# Editing a nanobody against an Actinomycetes toxin

The target is a toxin from Actinomycetes, or possibly one domain of it: MTEPYAIAWTPTAKRALTRLPEKVATAAGEFIYGPLAENPHRVGKALRFELEGLHSARRGDYRVIYRLSDVVTVTAIEHRADVYR

Starting nanobody binder, numbered sequentially along the chain: QVQLVESGGGLVQPGGSLRLSCAASGFYFRQYAMNWVRQPPGKGLEWVSAITGVELDTYYADSVEGRFTIIRDNDKKMVYLQMTSLKTEDTAVYYCARVHGAFLPERIDRIKPEGQGTQVTVSS

Folding the sequences together gives this model.
Amino acid sequence: MTEPYAIAWTPTAKRALTRLPEKVATAAGEFIYGPLAENPHRVGKALRFELEGLHSARRGDYRVIYRLSDVVTVTAIEHRADVYR
Amino acid sequence: QVQLVESGGGLVQPGGSLRLSCAASGFYFRQYAMNWVRQPPGKGLEWVSAITGVELDTYYADSVEGRFTIIRDNDKKMVYLQMTSLKTEDTAVYYCARVHGAFLPERIDRIKPEGQGTQVTVSS
């Protein structure tokens, strides 16, 4: 049984989590501590240019921005429901 | 199977010191913020302290800040509470407790003990 990546949170990401609707925050947590922690290289893609070094994983109404090293560091959670699509 | 086993309690005089230990097993320890909560005689649960799994950020209730220090050892899956300048009001059964995910100070009311606890008695 492979141990999942440990998860770290930046202060900005913690604040984002507290502002999300409860259902979205719950879903994000389940994704982060499940699929993302288990395989962060597969469930997201590396970002380029001014965002180089970060990864993005999109899950319907939200996406998780993270830095990948020996741990997964969540730097932001963006919720699309707040933005006109 | 999740287990949290507290130890290190005892009888101590006011102004004294104790170090509590919590041995954890059965879960991915680093994914959880670890907490100490206590139950004074005849009262409900009171949150005491927390430490996050990776960042190692620490949090304390106002009543214990400056006197208690929470420490974790991720390799040994241990949490400690170093208590100094103990007061009679610190008398309680102390429990460790876990929170999955990001620790959010506004949600400490949901934190429940899972072990038997360890008795701390501060008395002349």

Every structure and binding effect described here is a computational prediction, not a measurement.

(1) Introducing H100R and G101F into the binder increases its predicted affinity. The starting design has no reliable placement on the toxin, but this mutant does. Binder Arg100 lies against target Tyr33 and hydrogen-bonds with it, while binder Phe101 meets target Leu17, Gly29 and Tyr33. Covering this largely nonpolar patch plausibly anchors the loop, though neither edit can be credited alone. The mutant becomes the reference, the best design so far, on which further edits are made.

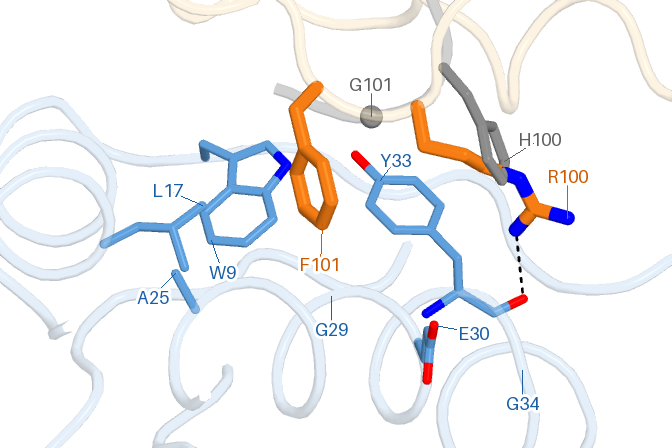
G101F and H100R near target Leu17, Gly29 and Tyr33, with old side chains gray, new ones orange and target residues blue. Throughout, dashed lines are the polar contacts of just the one model drawn; the description keeps to bonds found in a majority of the models.

(2) Y28F is predicted to be neutral for binding. Either ring rests against target Glu3 and Pro4, which suggests that the tyrosine hydroxyl contributes little. Binder Phe101 loses contact with target Leu17 at no evident cost. The reference keeps Tyr28.

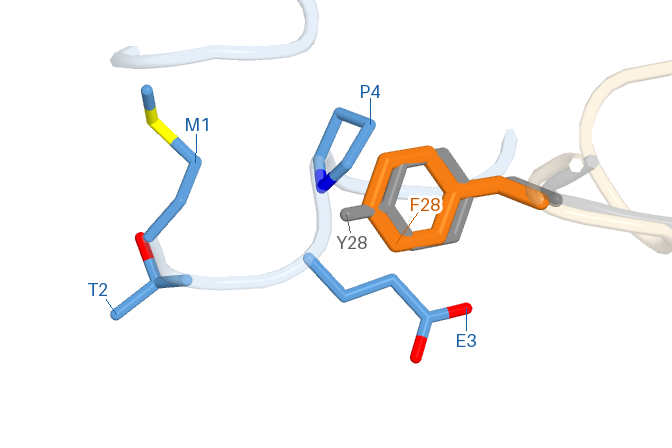
Y28F beside target Met1, Thr2, Glu3 and Pro4.

(3) Relative to the reference, the mutant with G53S, F101M and R107G is expected to bind better. Binder Met101 keeps the phenylalanine's partners and also reaches target Trp9, perhaps because a flexible chain follows the surface more easily than a ring. Binder Ser53 just grazes target Ile7, and removing Arg107 gives up only marginal contact with target Glu22 and Ala25. The contributions cannot be separated, and all three edits enter the reference.

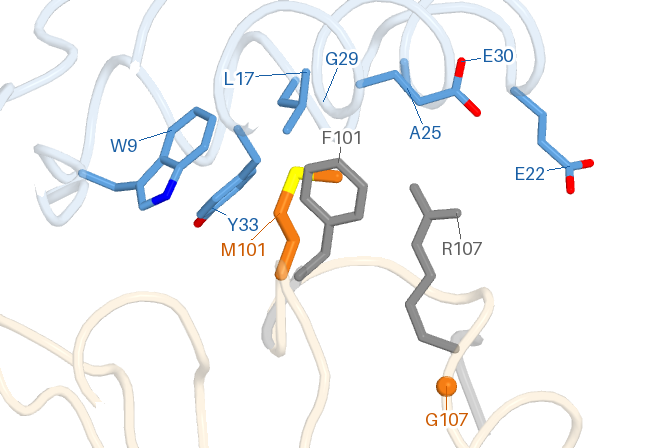
F101M and R107G with target Trp9, Leu17, Glu22, Ala25 and Tyr33.

(4) For Y28F, now on the updated reference, the prediction is no change in affinity. The ring again sits against target Glu3 and Pro4 with or without its hydroxyl, and the edit is not kept.

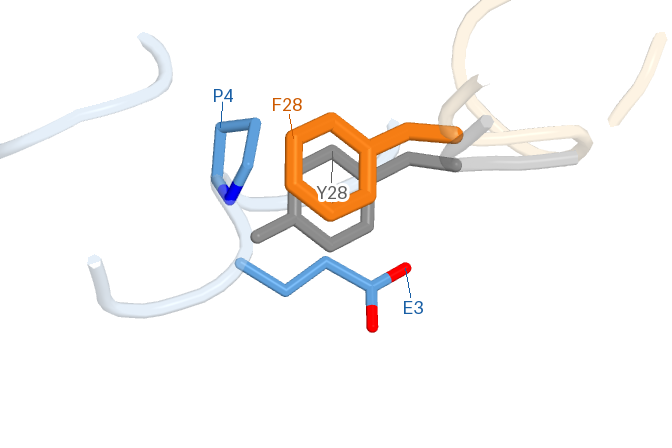
Y28F next to target Glu3 and Pro4.

(5) Following F103W, the target is predicted to be bound better than by the reference. Like the phenylalanine, binder Trp103 contacts target Trp9, Lys14 and Leu17, but it adds a hydrogen bond to the Lys14 backbone. An indole carries an NH donor that a phenyl ring lacks, so the likely gain is a polar bond added without sacrificing packing. Trp103 is carried forward.

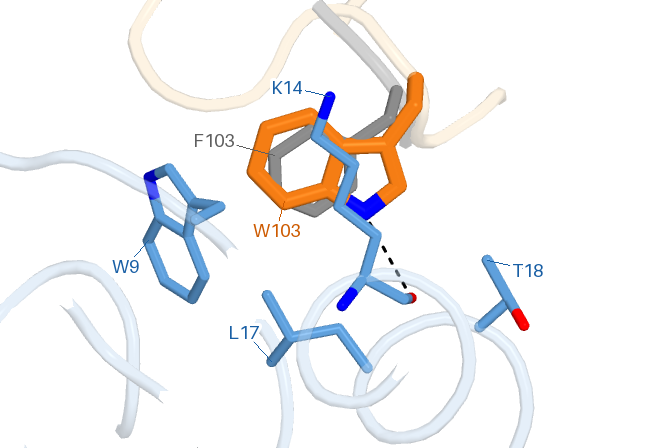
F103W among target Trp9, Lys14, Leu17 and Thr18.

(6) Introducing L104W and R110Y greatly decreases predicted affinity. Binder Trp104 keeps the leucine's contacts with target Leu17 and Thr18 and extends to Ala25 and Thr26. However, binder Tyr110 cannot replace the arginine's salt bridge to target Glu22, and binder Trp103 loses its hydrogen bond to the target backbone. The extra packing apparently does not repay these polar losses, and both edits are dropped.

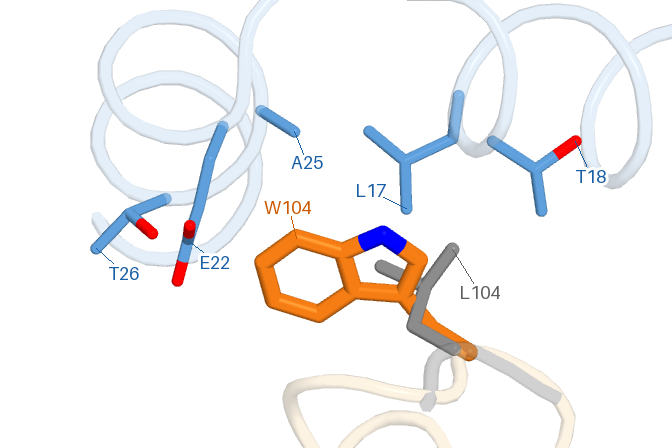
L104W with target Leu17, Thr18, Glu22, Ala25 and Thr26.

(7) Q31L is strongly unfavorable for predicted binding. Binder Gln31 lies against target Pro4 and hydrogen-bonds to the backbone of target Tyr5. Leucine is similar in size, but its side chain cannot form that bond, and the mutant has no dependable docking arrangement. Because the edit stands alone, it points to the amide as an important anchor. Gln31 stays.

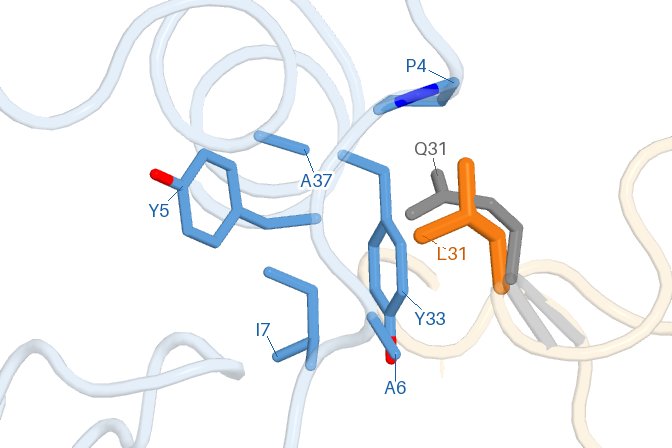
Q31L, laid onto the reference pose, near target Pro4, Tyr5 and Ala6.

(8) Relative to the reference, the combination of Y28H, R100H and W103F is expected to bind far worse. The binder sits differently: its residue 28 leaves target Glu3 and Pro4 for Glu30. Binder His100 touches target Gly29, Glu30 and Tyr33 without the earlier hydrogen bond, and binder Phe103 meets target Leu17 and Ala25, leaving Trp9 and Lys14. Undoing the tryptophan edit probably explains part of the loss. None of these edits is kept.

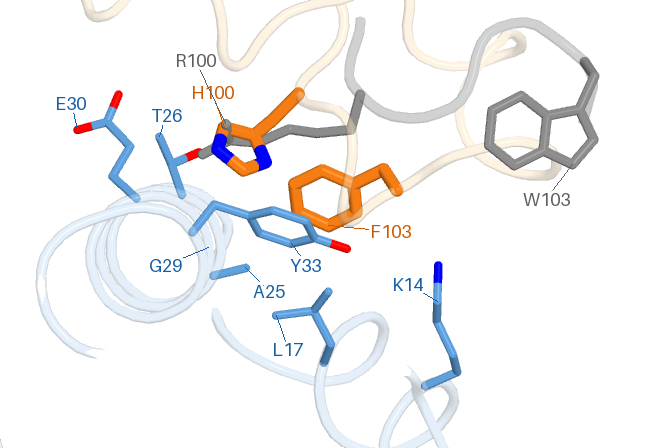
W103F and R100H, with the old binder laid onto the mutant's pose, near target Lys14, Leu17, Glu30 and Tyr33.

(9) For R30T with Y59L, the prediction is a loss of affinity. Binder Arg30 rests on target Ala6, whereas the shorter threonine only brushes Ala6 and Ile7. Binder Tyr59 hydrogen-bonds to target Lys14, whereas leucine makes no lasting contact. Either loss could be responsible, and the reference is unchanged.

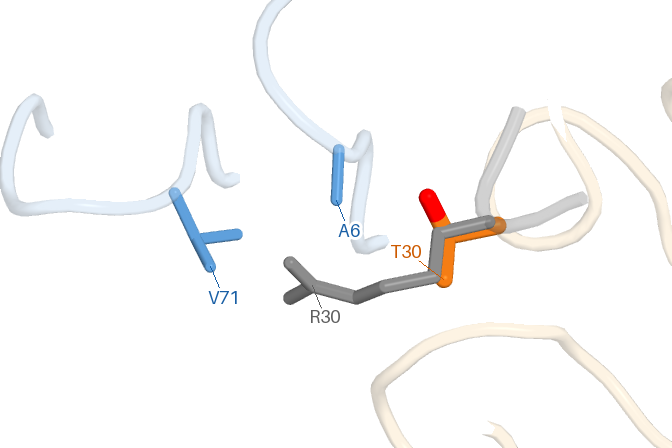
R30T beside target Ala6 and Val71.

(10) Following Y28F, V54T and D57K, the target is predicted to be bound far worse than by the reference, and no reliable complex emerges. Y28F is neutral alone, so suspicion falls on the other two. Threonine puts a hydroxyl where binder Val54 covers target Ala6, Ile7 and Ala8. D57K replaces a salt-bridge partner of target Lys14 with a like charge, which would be expected to repel it. The edits are discarded.

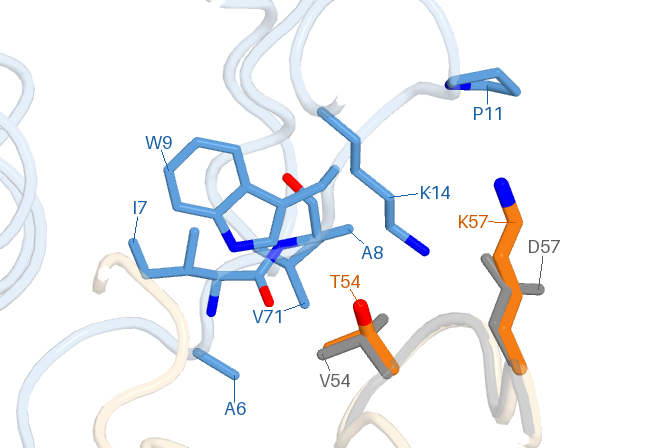
V54T and D57K, laid onto the reference pose, near target Ala6, Ile7, Ala8 and Lys14.

(11) Introducing Q31Y and E106N sharply decreases computed affinity. Binder Tyr31 still touches target Pro4, but its hydrogen bond goes to the backbone of target Tyr33 instead of Tyr5. Binder Asn106 loses the glutamate's contact with target Glu22. The changes spread: binder Arg100 gains a salt bridge to target Glu30 and binder Ile108 meets target Glu22, while binder Val54 leaves target Ala6 and Ile7 and binder Arg110 loses its salt bridge. The new contacts seem poor substitutes, and the reference stands.

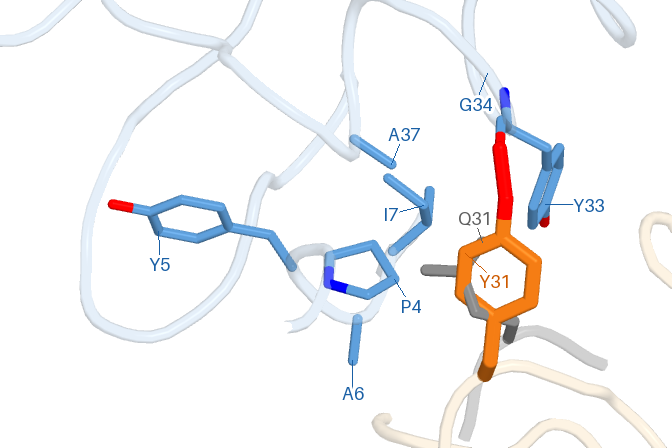
Q31Y with target Pro4, Tyr5, Tyr33 and Ala37.

(12) Q31L with M101I is strongly unfavorable for predicted binding. The mutant cannot be placed reliably, so neither the binder's hydrogen bond to target Tyr5 nor its packing around target Leu17 can be traced. Q31L has this effect by itself, so the result says little about isoleucine at 101. Neither edit is adopted here.

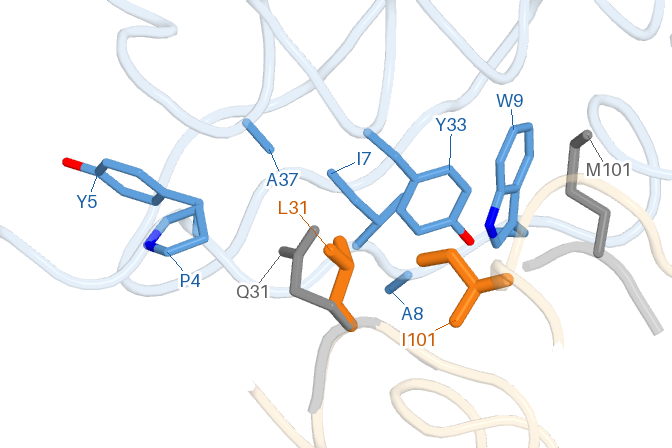
Q31L and M101I, laid onto the reference pose, near target Pro4, Tyr5, Trp9 and Tyr33.

(13) Relative to the reference, Y28N with M101W is expected to bind far worse, with no trustworthy placement. Asparagine removes the ring that lies on target Glu3 and Pro4. Tryptophan may be too bulky for the space binder Met101 occupies among target Trp9, Leu17, Gly29 and Tyr33. Both explanations are tentative, and both edits are dropped.

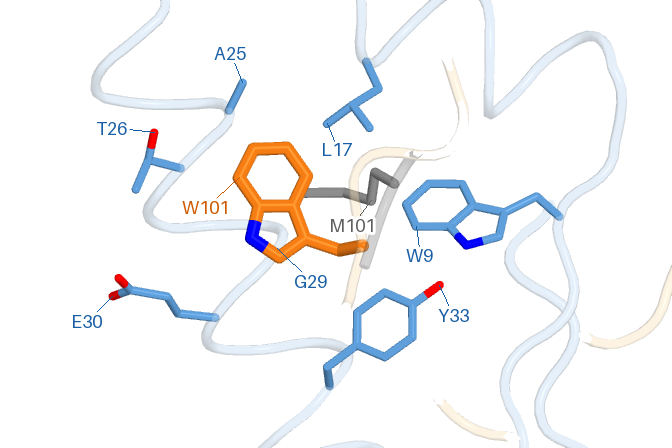
M101W among target Trp9, Leu17, Gly29 and Tyr33.

(14) For Q31F, V54I and E55W together, the prediction is a large loss of affinity, again without a settled pose. Phenylalanine cannot make the bond from binder Gln31 to target Tyr5. Replacing binder Glu55, which lies on target Ala8 and Trp9, removes the group that bonds to the Trp9 backbone and pairs with target Lys14. These polar losses are likelier causes than the modest enlargement at 54, though none is isolated. The reference is retained.

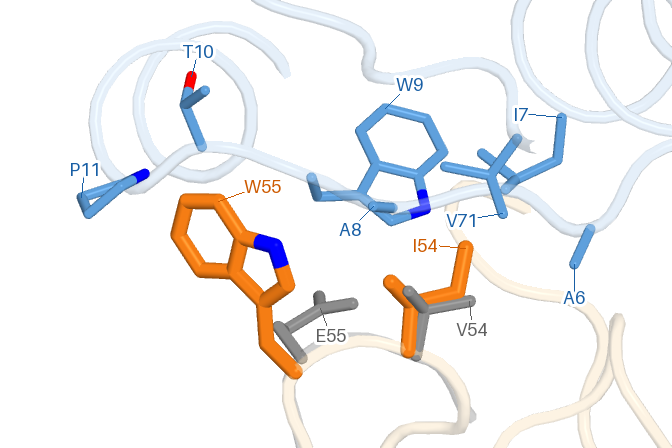
E55W and V54I, laid onto the reference pose, along target Ala6, Ile7, Ala8 and Trp9.

(15) Following Y28F, M101I and E106K, the target is predicted to be bound better than by the reference. The contacts do not explain this. Binder Phe28 keeps the same partners, binder Ile101 retains only target Leu17, and binder Lys106 makes no persistent contact. One possibility is electrostatic: binder Glu106 lies against target Glu22, and replacing it may relieve repulsion between the two acids. That idea is not tested alone. All three edits enter the reference.

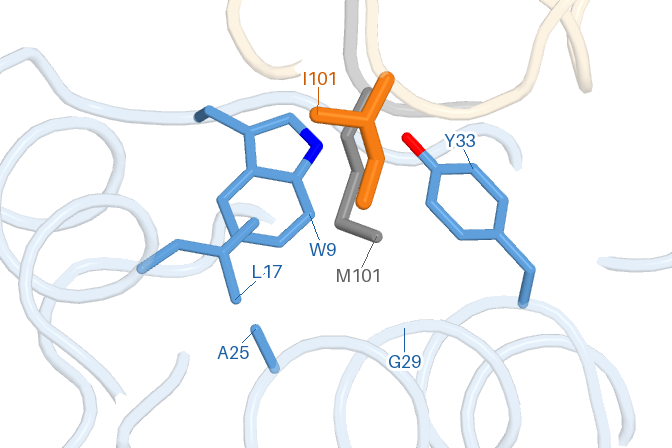
M101I with target Trp9, Leu17, Ala25, Gly29 and Tyr33.

(16) Introducing R100G, L104Y and R110M greatly decreases predicted affinity and leaves the binder's position uncertain. Glycine removes the side chain lying on target Tyr33 and may loosen the loop. Tyrosine adds bulk where leucine meets target Leu17 and Thr18, and methionine cannot form the salt bridge to target Glu22. Any of these could matter, and none is kept.

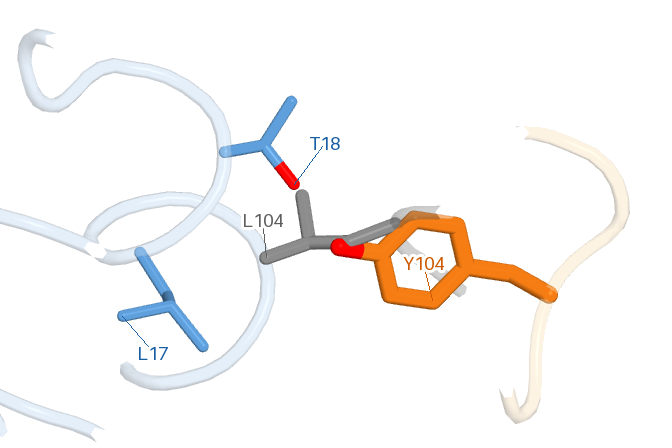
L104Y, laid onto the reference pose, beside target Leu17 and Thr18.

(17) Q31M with E55T is strongly unfavorable for predicted binding. Binder Met31 touches target Pro4, Tyr33 and Ala37 but lacks the hydrogen bond to the Tyr5 backbone. Binder Thr55 only skims target Ala8, giving up the glutamate's salt bridge to target Lys14. Wider packing again appears not to compensate for lost polar bonds, and the reference is unchanged.

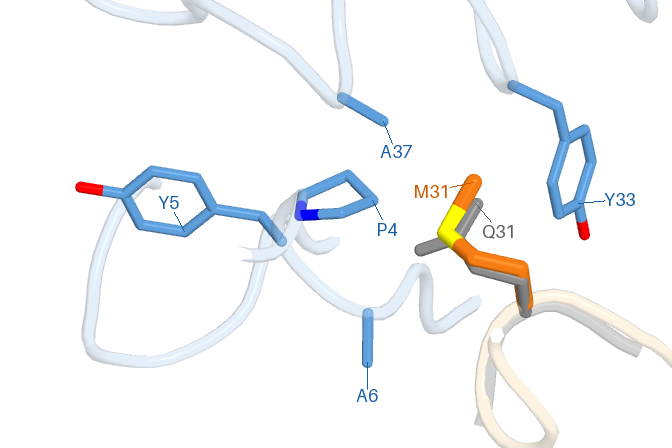
Q31M with target Pro4, Tyr5, Tyr33 and Ala37.

The best design overall is mutant 15, which carries Y28F, G53S, H100R, G101I, F103W, E106K and R107G relative to the start. It is predicted to bind far better than the starting design, although confidence in its modelled interface is only moderate.

Final sequence: QVQLVESGGGLVQPGGSLRLSCAASGFFFRQYAMNWVRQPPGKGLEWVSAITSVELDTYYADSVEGRFTIIRDNDKKMVYLQMTSLKTEDTAVYYCARVRIAWLPKGIDRIKPEGQGTQVTVSS

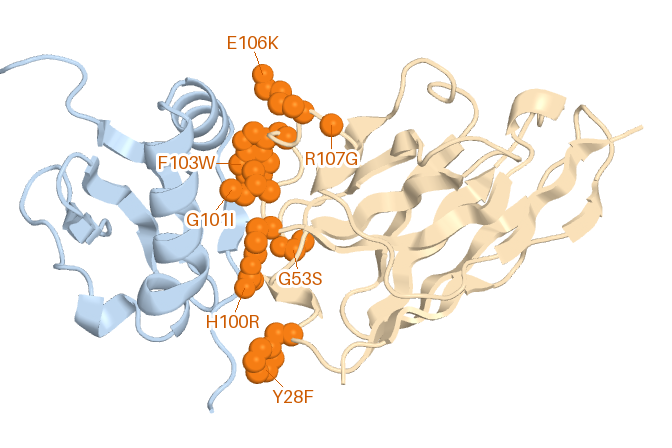
The whole final complex, with the target pale blue, the binder pale orange and side chains that differ from the start as orange spheres.

Against this toxin, the predictions favor a nonpolar center surrounded by specific polar bonds. Binder residues 101, 103 and 104 cover target Leu17. Tryptophan at 103 is the one gain isolated by a single edit, probably because it both packs and bonds to the target Lys14 backbone. Position 101 accommodates phenylalanine, methionine or isoleucine, while leucine is the supported choice at 104. Elsewhere, the favored designs place binder Arg100 on target Tyr33, binder Val54 along target Ala6 to Ala8, binder Arg30 on target Ala6, and tyrosine or phenylalanine at 28 on target Glu3 and Pro4.

Among the polar contacts, the evidence is strongest for binder Gln31, which bonds to the target Tyr5 backbone: every mutant replacing it is predicted to bind far worse. The predictions also favor surrounding target Lys14 with binder Glu55, Asp57 and Tyr59, and pairing target Glu22 with binder Arg110, perhaps with no acid at binder position 106. They disfavor trading these bonds for hydrophobic bulk, placing a positive charge at 57, or using tryptophan at 101 or large aromatic rings at 104. Apart from Q31L, these cautions rest on combined edits and are correspondingly less certain.